Changing a nanobody against a signal recognition particle protein

The starting design is a nanobody of 120 residues, modelled against a mostly helical site on a Hyphomicrobiales signal recognition particle sequence, possibly a single domain. Every statement about binding here is inferred from computed structures; nothing is measured.

Target sequence: MNKLVMIGMTFLLLGANAQAQDFEMMQLAQNLGDVLASEEPCGLTYDQDAIAAFIADKVPADDMGFNSDLSTMTMGASYMFANMSGSQKTAHCAQTERVAKSYGFIQ

Starting binder: QVQLQESGGGLVQAGGSLRLSCAASGSFFIILLWDWDRQAPGKQRELVATITDEGDTKYADSVKGRFTISRDNAKNTVYLQMNSLKPEDTAVYYCNALVVSDGMSYGKYWGQGTQVTVSS

Predicted starting complex, target first:
Amino acid sequence: MNKLVMIGMTFLLLGANAQAQDFEMMQLAQNLGDVLASEEPCGLTYDQDAIAAFIADKVPADDMGFNSDLSTMTMGASYMFANMSGSQKTAHCAQTERVAKSYGFIQ
Amino acid sequence: QVQLQESGGGLVQAGGSLRLSCAASGSFFIILLWDWDRQAPGKQRELVATITDEGDTKYADSVKGRFTISRDNAKNTVYLQMNSLKPEDTAVYYCNALVVSDGMSYGKYWGQGTQVTVSS
Repeated sequence: MNKLVMIGMTFLLLGANAQAQDFEMMQLAQNLGDVLASEEPCGLTYDQDAIAAFIADKVPADDMGFNSDLSTMTMGASYMFANMSGSQKTAHCAQTERVAKSYGFIQ
Repeated sequence: QVQLQESGGGLVQAGGSLRLSCAASGSFFIILLWDWDRQAPGKQRELVATITDEGDTKYADSVKGRFTISRDNAKNTVYLQMNSLKPEDTAVYYCNALVVSDGMSYGKYWGQGTQVTVSS
């Protein structure tokens, strides 16, 4: 289970919807980053148009930080994968394939 | 838990310089990447500079040639040297880091921010 670190109880004067959106977008970047980072090492091949469509559907066009967050989370996921045992990699790749299919990246 | 604390902000005249620092404290963590972000009043948060654990850097176009990011891994500290400051650099500057902790999880941690004000 991934640990999420919340910046303290004191948010700047942002509305509850803005706070929820930032959390959702960071969680999306982390989940998507894990799936994208696992493509090559798990021997998967994703549909590039499907990735673009997924982003267009989920990420607001004016979110200037998402691509940076995604790149950062992809780096974190690659680090974690490289430190897995062979059995952990096997289990991770099996789950990654299921998630990638759910996202529409593979058939 | 990892905590990040910025310092070095303040008021400076245009053309001046400031050096921001951000130190990480806590137990059992590795920092893969540091970012500096800034947010000016009424604007969205903007990435200013990035440095990886291998020392590769990236800058926003608006600060290239004026700002330099560096890190001291022994002190778990990142720096932002800001030269030739302009009024449009006025913002709250936030450090943040991609951290791997306890070997089981990773995530971004953010500091509280430090105010930089550049007067004309």

Numbering runs sequentially along each chain, not by an antibody scheme. The binder sits on the target through two loops. From CDR1, Leu32 rests on target Tyr79 and Leu33 on Met75. From CDR3, Leu98, Val100, Tyr106 and Lys108 cover the target's stretch from Asp69 to Met80 and reach its Met26 and Gln30. Each new design is built on the best so far, the working design, and compared with it.

We begin by changing valine 100, which lies against target Tyr79, to isoleucine. The prediction is no change from the working design. The pose shifts and Ile100 also reaches target Met80, but one extra carbon apparently adds too little, and valine stays.

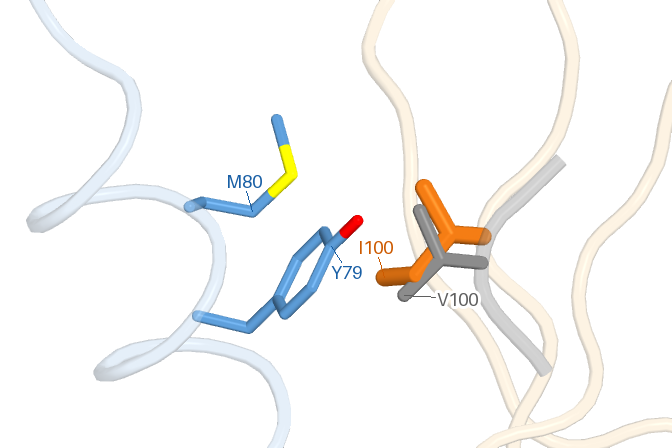
Valine 100 to isoleucine beside target Tyr79 and Met80, with the old side chain gray, the new one orange and target residues blue. Throughout, dashed lines are the polar contacts of just the one model drawn; some don't hold up in repeat predictions, and the text doesn't count them.

Next comes tyrosine 106 to asparagine. The tyrosine touches target Gln30, Met73, Gly76, Ala77 and Met80, and has a backbone hydrogen bond with Gln30. Once this change is made, the binder is expected to grip more loosely. No reliable pose emerges. Glycine and alanine leave room on a helix surface for a broad ring, which a small amide probably cannot fill.

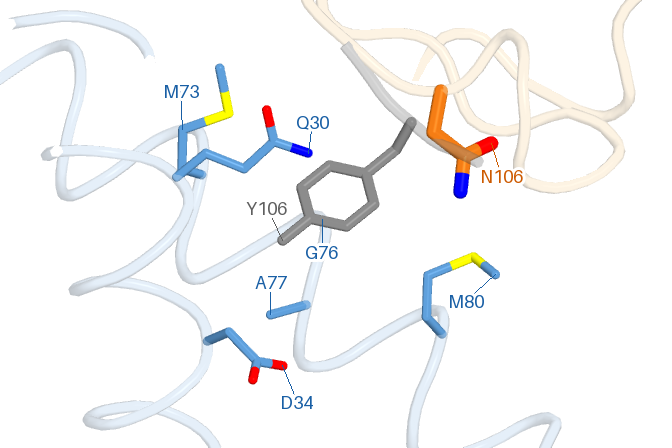
Tyrosine 106 to asparagine, laid onto the earlier pose, near target Gln30, Met73, Gly76, Ala77 and Met80.

Three changes now come together: leucine 32 to arginine, lysine 108 to leucine and tyrosine 109 to valine. Leu32 rests on target Tyr79, Lys108 touches Met26 and Met73 and forms a salt bridge with Asp69, and Tyr109 has no consistent contact. The computed outcome is a loss. The binder finds no dependable placement, and we cannot say which change is responsible.

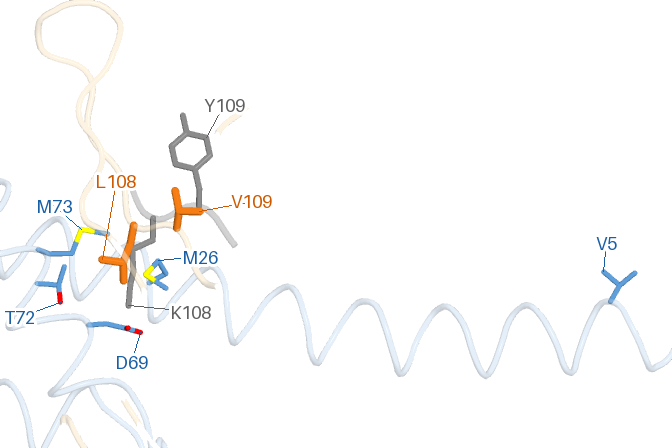
Lysine 108 to leucine and tyrosine 109 to valine, near target Val5, Met26, Asp69, Thr72 and Met73.

Another design changes tyrosine 106 to aspartate, replacing the ring that spans target Met73 to Met80. What we see in the prediction is looser binding, with an uncertain pose. A short, charged side chain likely covers little of this nonpolar patch and is costly to pull out of water.

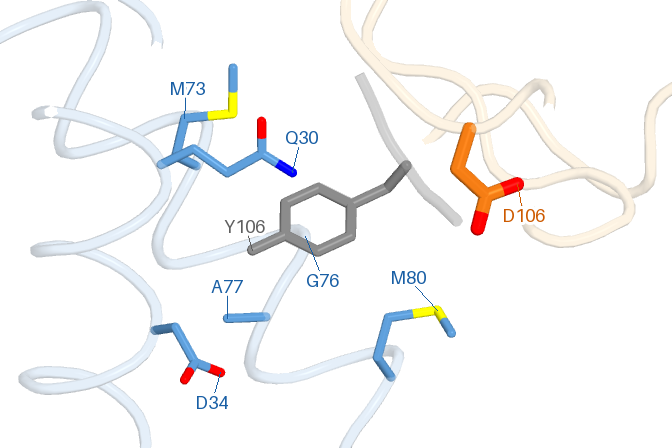
Tyrosine 106 to aspartate, laid onto the earlier pose, near target Gln30, Met73, Gly76, Ala77 and Met80.

Now take leucine 33 to tyrosine, tyrosine 106 to leucine and lysine 108 to phenylalanine. The old residues touch target Met75, the patch around Gly76, and Met26, Met73 and Asp69, respectively. This is probably a worse binder, and the model cannot place it with confidence. Hydrophobic character alone seems insufficient, though the three effects cannot be separated.

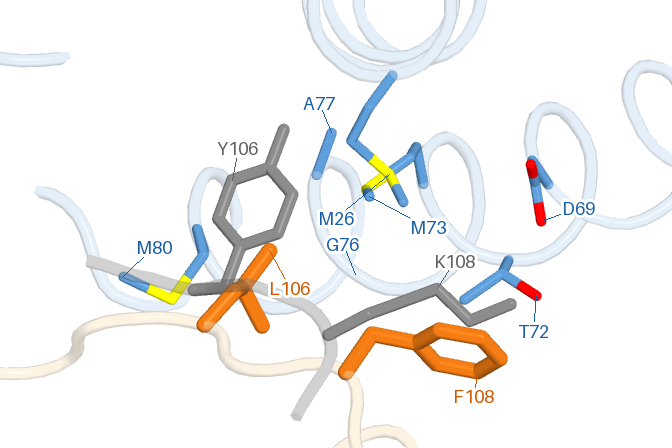
Tyrosine 106 to leucine and lysine 108 to phenylalanine, near target Met26, Asp69, Met73, Gly76 and Met80.

The following design combines tryptophan 34 to methionine, aspartate 102 to leucine and lysine 108 to phenylalanine. Of these, only Lys108 touches the target consistently, at Met26, Met73 and Asp69. The modelled interaction is weaker than the working design's, and the pose is unresolved. Phe108 appears in two losing designs but never alone, and the other changes might disturb the binder's own loops.

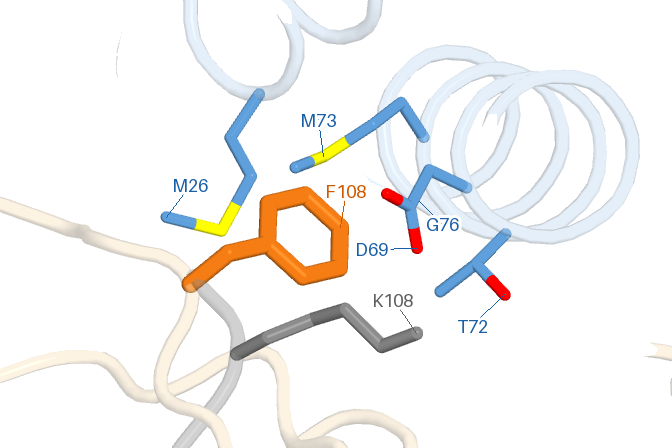
Lysine 108 to phenylalanine, near target Met26, Asp69, Thr72, Met73 and Gly76.

In CDR1 we change leucine 33, which leans on target Met75, to aspartate. The prediction is a regression, without a trustworthy pose. Aspartate offers methionine little nonpolar surface, and its negative charge may be unwelcome on a helix that already carries target Asp69.

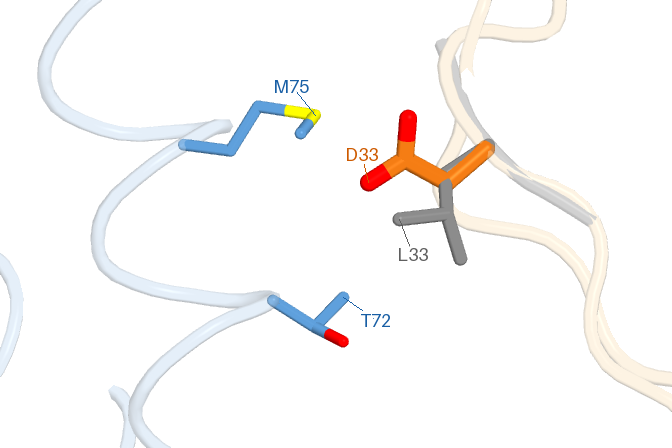
Leucine 33 to aspartate, laid onto the earlier pose, beside target Thr72 and Met75.

The same neighbor of target Met75 is then changed from leucine 33 to valine. The binder is expected to hold about as tightly as the working design. Val33 still meets Met75 in a shifted pose, suggesting that a smaller nonpolar group is enough for this contact. Leucine is retained.

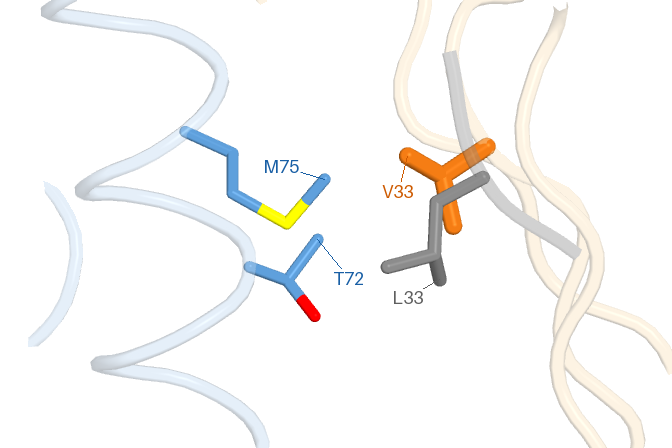
Leucine 33 to valine, beside target Thr72 and Met75.

Next is leucine 33 to lysine, again at the contact with target Met75. The computed outcome is a gain, and this becomes the working design. As the pose shifts, Lys33 keeps Met75, lies against target Thr72 and forms a hydrogen bond to it. Lysine's carbon chain can plausibly do the packing that leucine and valine do, while its amine adds a hydrogen bond they cannot make.

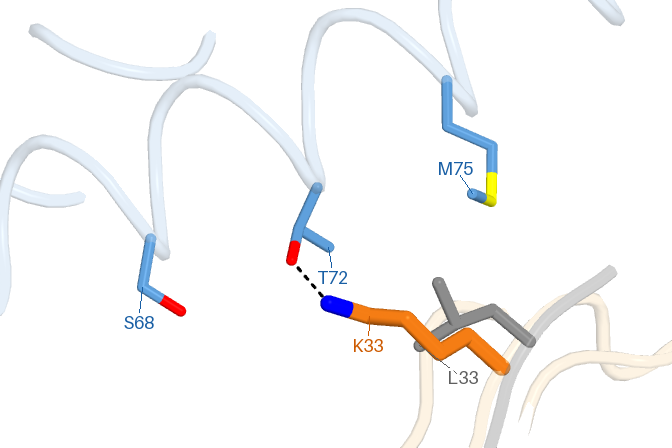
Leucine 33 to lysine, near target Ser68, Thr72 and Met75.

With Lys33 in place, we change tyrosine 106 to lysine, replacing the residue that touches target Gln30, Met73, Gly76, Ala77 and Met80. The prediction shows much looser binding and no settled pose. A thin, flexible chain with a charged tip is probably a poor substitute for a flat ring here.

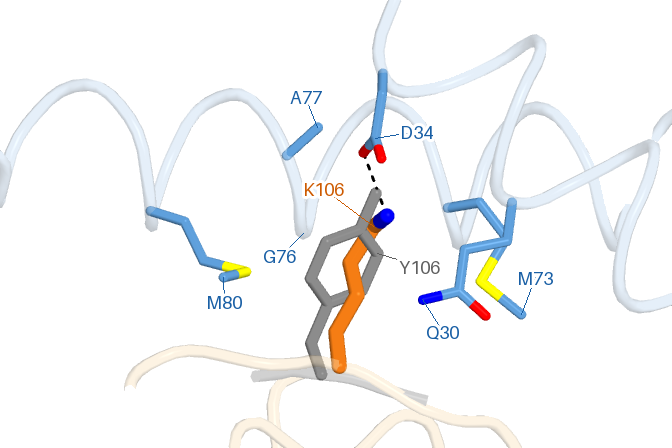
Tyrosine 106 to lysine, laid onto the earlier pose, near target Gln30, Met73, Gly76, Ala77 and Met80.

The binder's isoleucine 30, in CDR1, only grazes target Tyr79, and the next design changes it to lysine. This is probably a better binder, and Lys30 joins Lys33 in the working design. The lysine also just brushes Tyr79, so the contacts do not explain the gain. A largely exposed position may simply suit a polar residue.

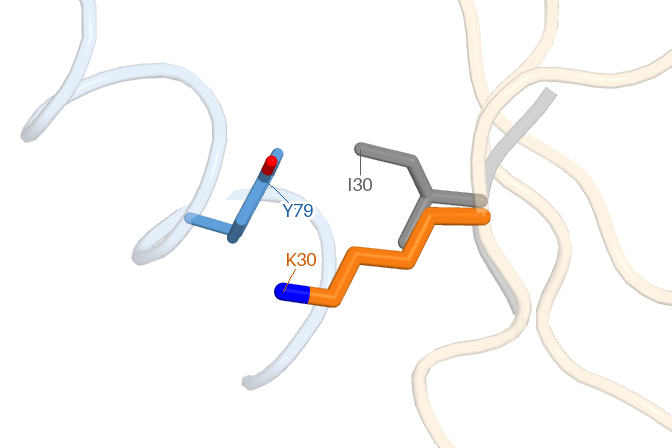
Isoleucine 30 to lysine, beside target Tyr79.

Three CDR3 changes follow: valine 100 to tryptophan, methionine 104 to histidine and lysine 108 to leucine. In the current pose, Val100 touches target Tyr79 and Met80, Met104 skims Met80, and Lys108 meets Met26 and Thr72 while pairing with Asp69. Carrying these changes, the binder forms a stronger predicted interaction, and all three enter the working design.

The pose shifts. Trp100 extends its contacts to target Asn83, His104 lightly touches Asn2 and Met80, and Leu108 keeps Met26 and Thr72 without the salt bridge. Binder Tyr106 loses both its hydrogen bond and its packing with target Gln30. Broader nonpolar contact may outweigh those losses, but no single change can take the credit. Leu108 was also in an earlier losing combination, so the accompanying residues matter.

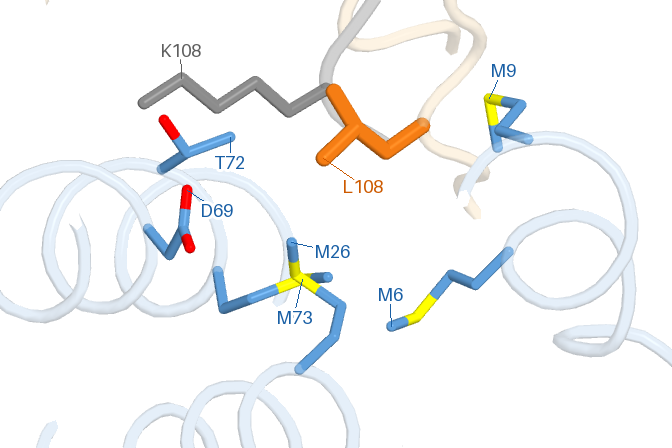
Lysine 108 to leucine, near target Met6, Met9, Met26, Asp69, Thr72 and Met73.

We return to the edge of target Tyr79 and change the binder's lysine 30, which hardly touches it, to tryptophan. The prediction is a large regression. The pose moves and Trp30 finds no lasting contact. The contacts leave the size of the loss unexplained, although the result fits a preference for polar over greasy residues here.

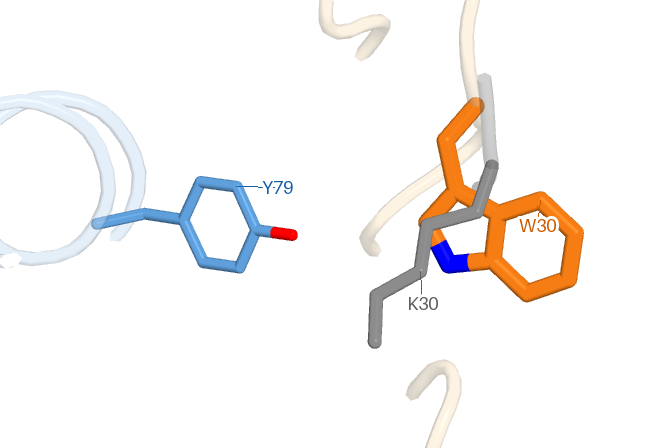
Lysine 30 to tryptophan, beside target Tyr79.

Tyrosine 106 to asparagine is now tried in the updated working design, where the ring covers target Gly76, Ala77 and Met80. The binder is expected to grip far more loosely, and its pose is again uncertain. Since the Gln30 contacts are already gone, the tyrosine's value probably lies in packing against the helix.

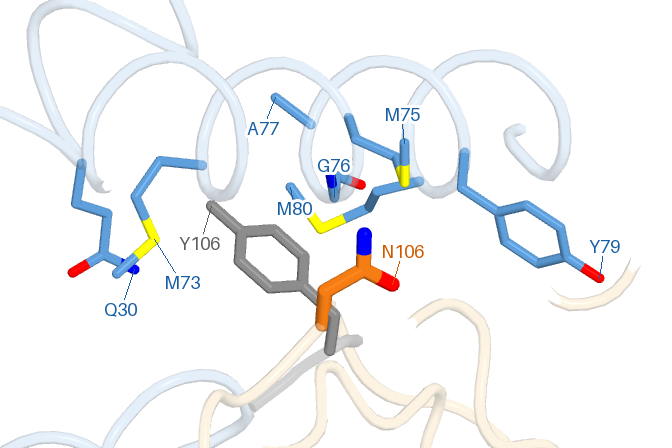
Tyrosine 106 to asparagine, laid onto the earlier pose, near target Met73, Gly76, Ala77, Tyr79 and Met80.

Then we change aspartate 102, a CDR3 residue with no regular target contact, to serine. The computed outcome is a loss. Ser102 makes no regular contact either, so the interface offers no explanation. Aspartate may help shape the loop, which would also fit the losing combination that put leucine here.

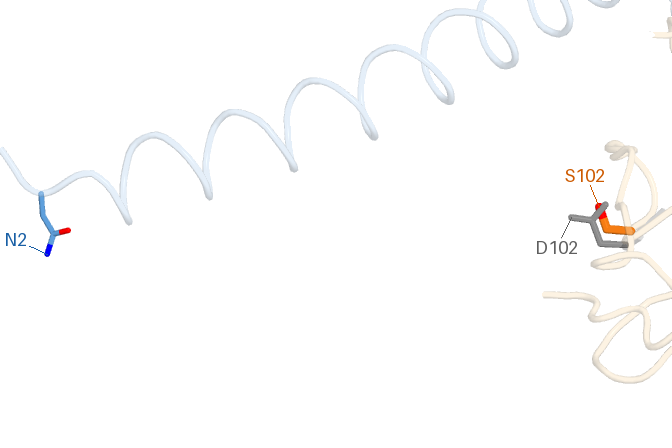
Aspartate 102 to serine, near target Asn2.

Leucine 98 to tyrosine replaces a CDR3 side chain nestled against target Thr72, Met75 and Gly76. The prediction shows much looser binding, with no convincing pose. Leucine already sits close to the helix, so a longer, rigid ring probably crowds it.

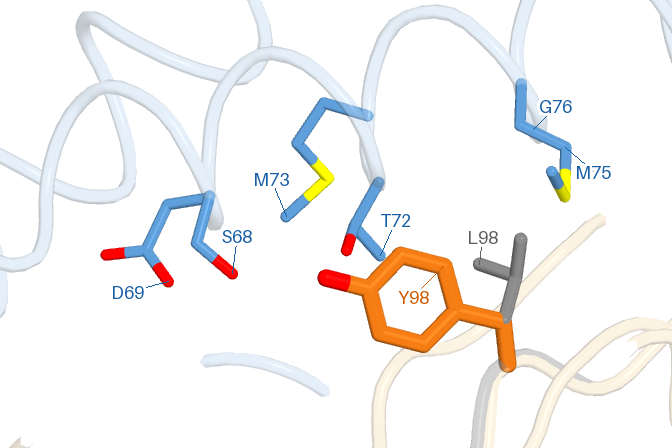
Leucine 98 to tyrosine, laid onto the earlier pose, near target Asp69, Thr72, Met73, Met75 and Gly76.

The best design overall therefore carries Lys30, Lys33, Trp100, His104 and Leu108. It is predicted to bind far better than the start, though confidence in its modelled interface is only moderate. In this pose, binder Tyr109 touches target Val5, and the framework contributes too: Gln44 rests on target Met64, and Arg45 forms a salt bridge with Asp69.

Final binder: QVQLQESGGGLVQAGGSLRLSCAASGSFFKILKWDWDRQAPGKQRELVATITDEGDTKYADSVKGRFTISRDNAKNTVYLQMNSLKPEDTAVYYCNALVWSDGHSYGLYWGQGTQVTVSS

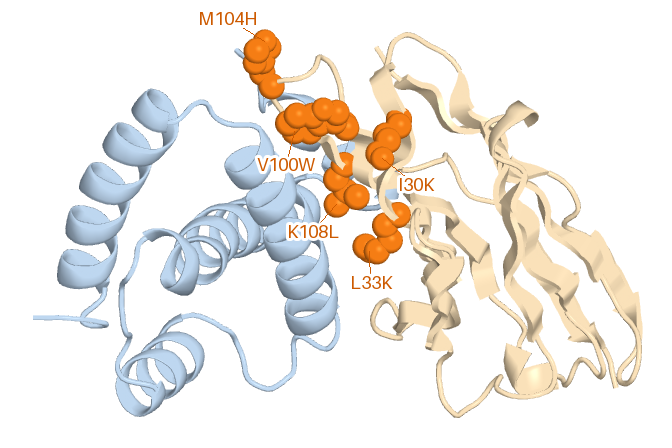
The whole final complex, with the target pale blue, the binder pale orange and the side chains that differ from the start as orange spheres.

For this target, the predictions favor close, mostly nonpolar coverage of the helix from Thr72 to Asn83. They favor tyrosine at binder position 106, over target Gly76, Ala77 and Met80, and a compact leucine at 98, against Thr72, Met75 and Gly76. Position 33 does best with lysine, which can both lie along Met75 and hydrogen bond to Thr72. Tryptophan at 100 and leucine at 108 suit the surfaces around target Tyr79 and Met26, though they are supported only as a group with His104. Leu32 remains on Tyr79, and at the margins lysine is preferred at 30 and aspartate at 102.

The predictions argue against asparagine, aspartate or lysine at binder position 106, aspartate at 33, serine at 102, and bulky rings at 98 or 30. They favor matching each side chain to the room and polarity of its own spot over adding size or hydrophobicity everywhere.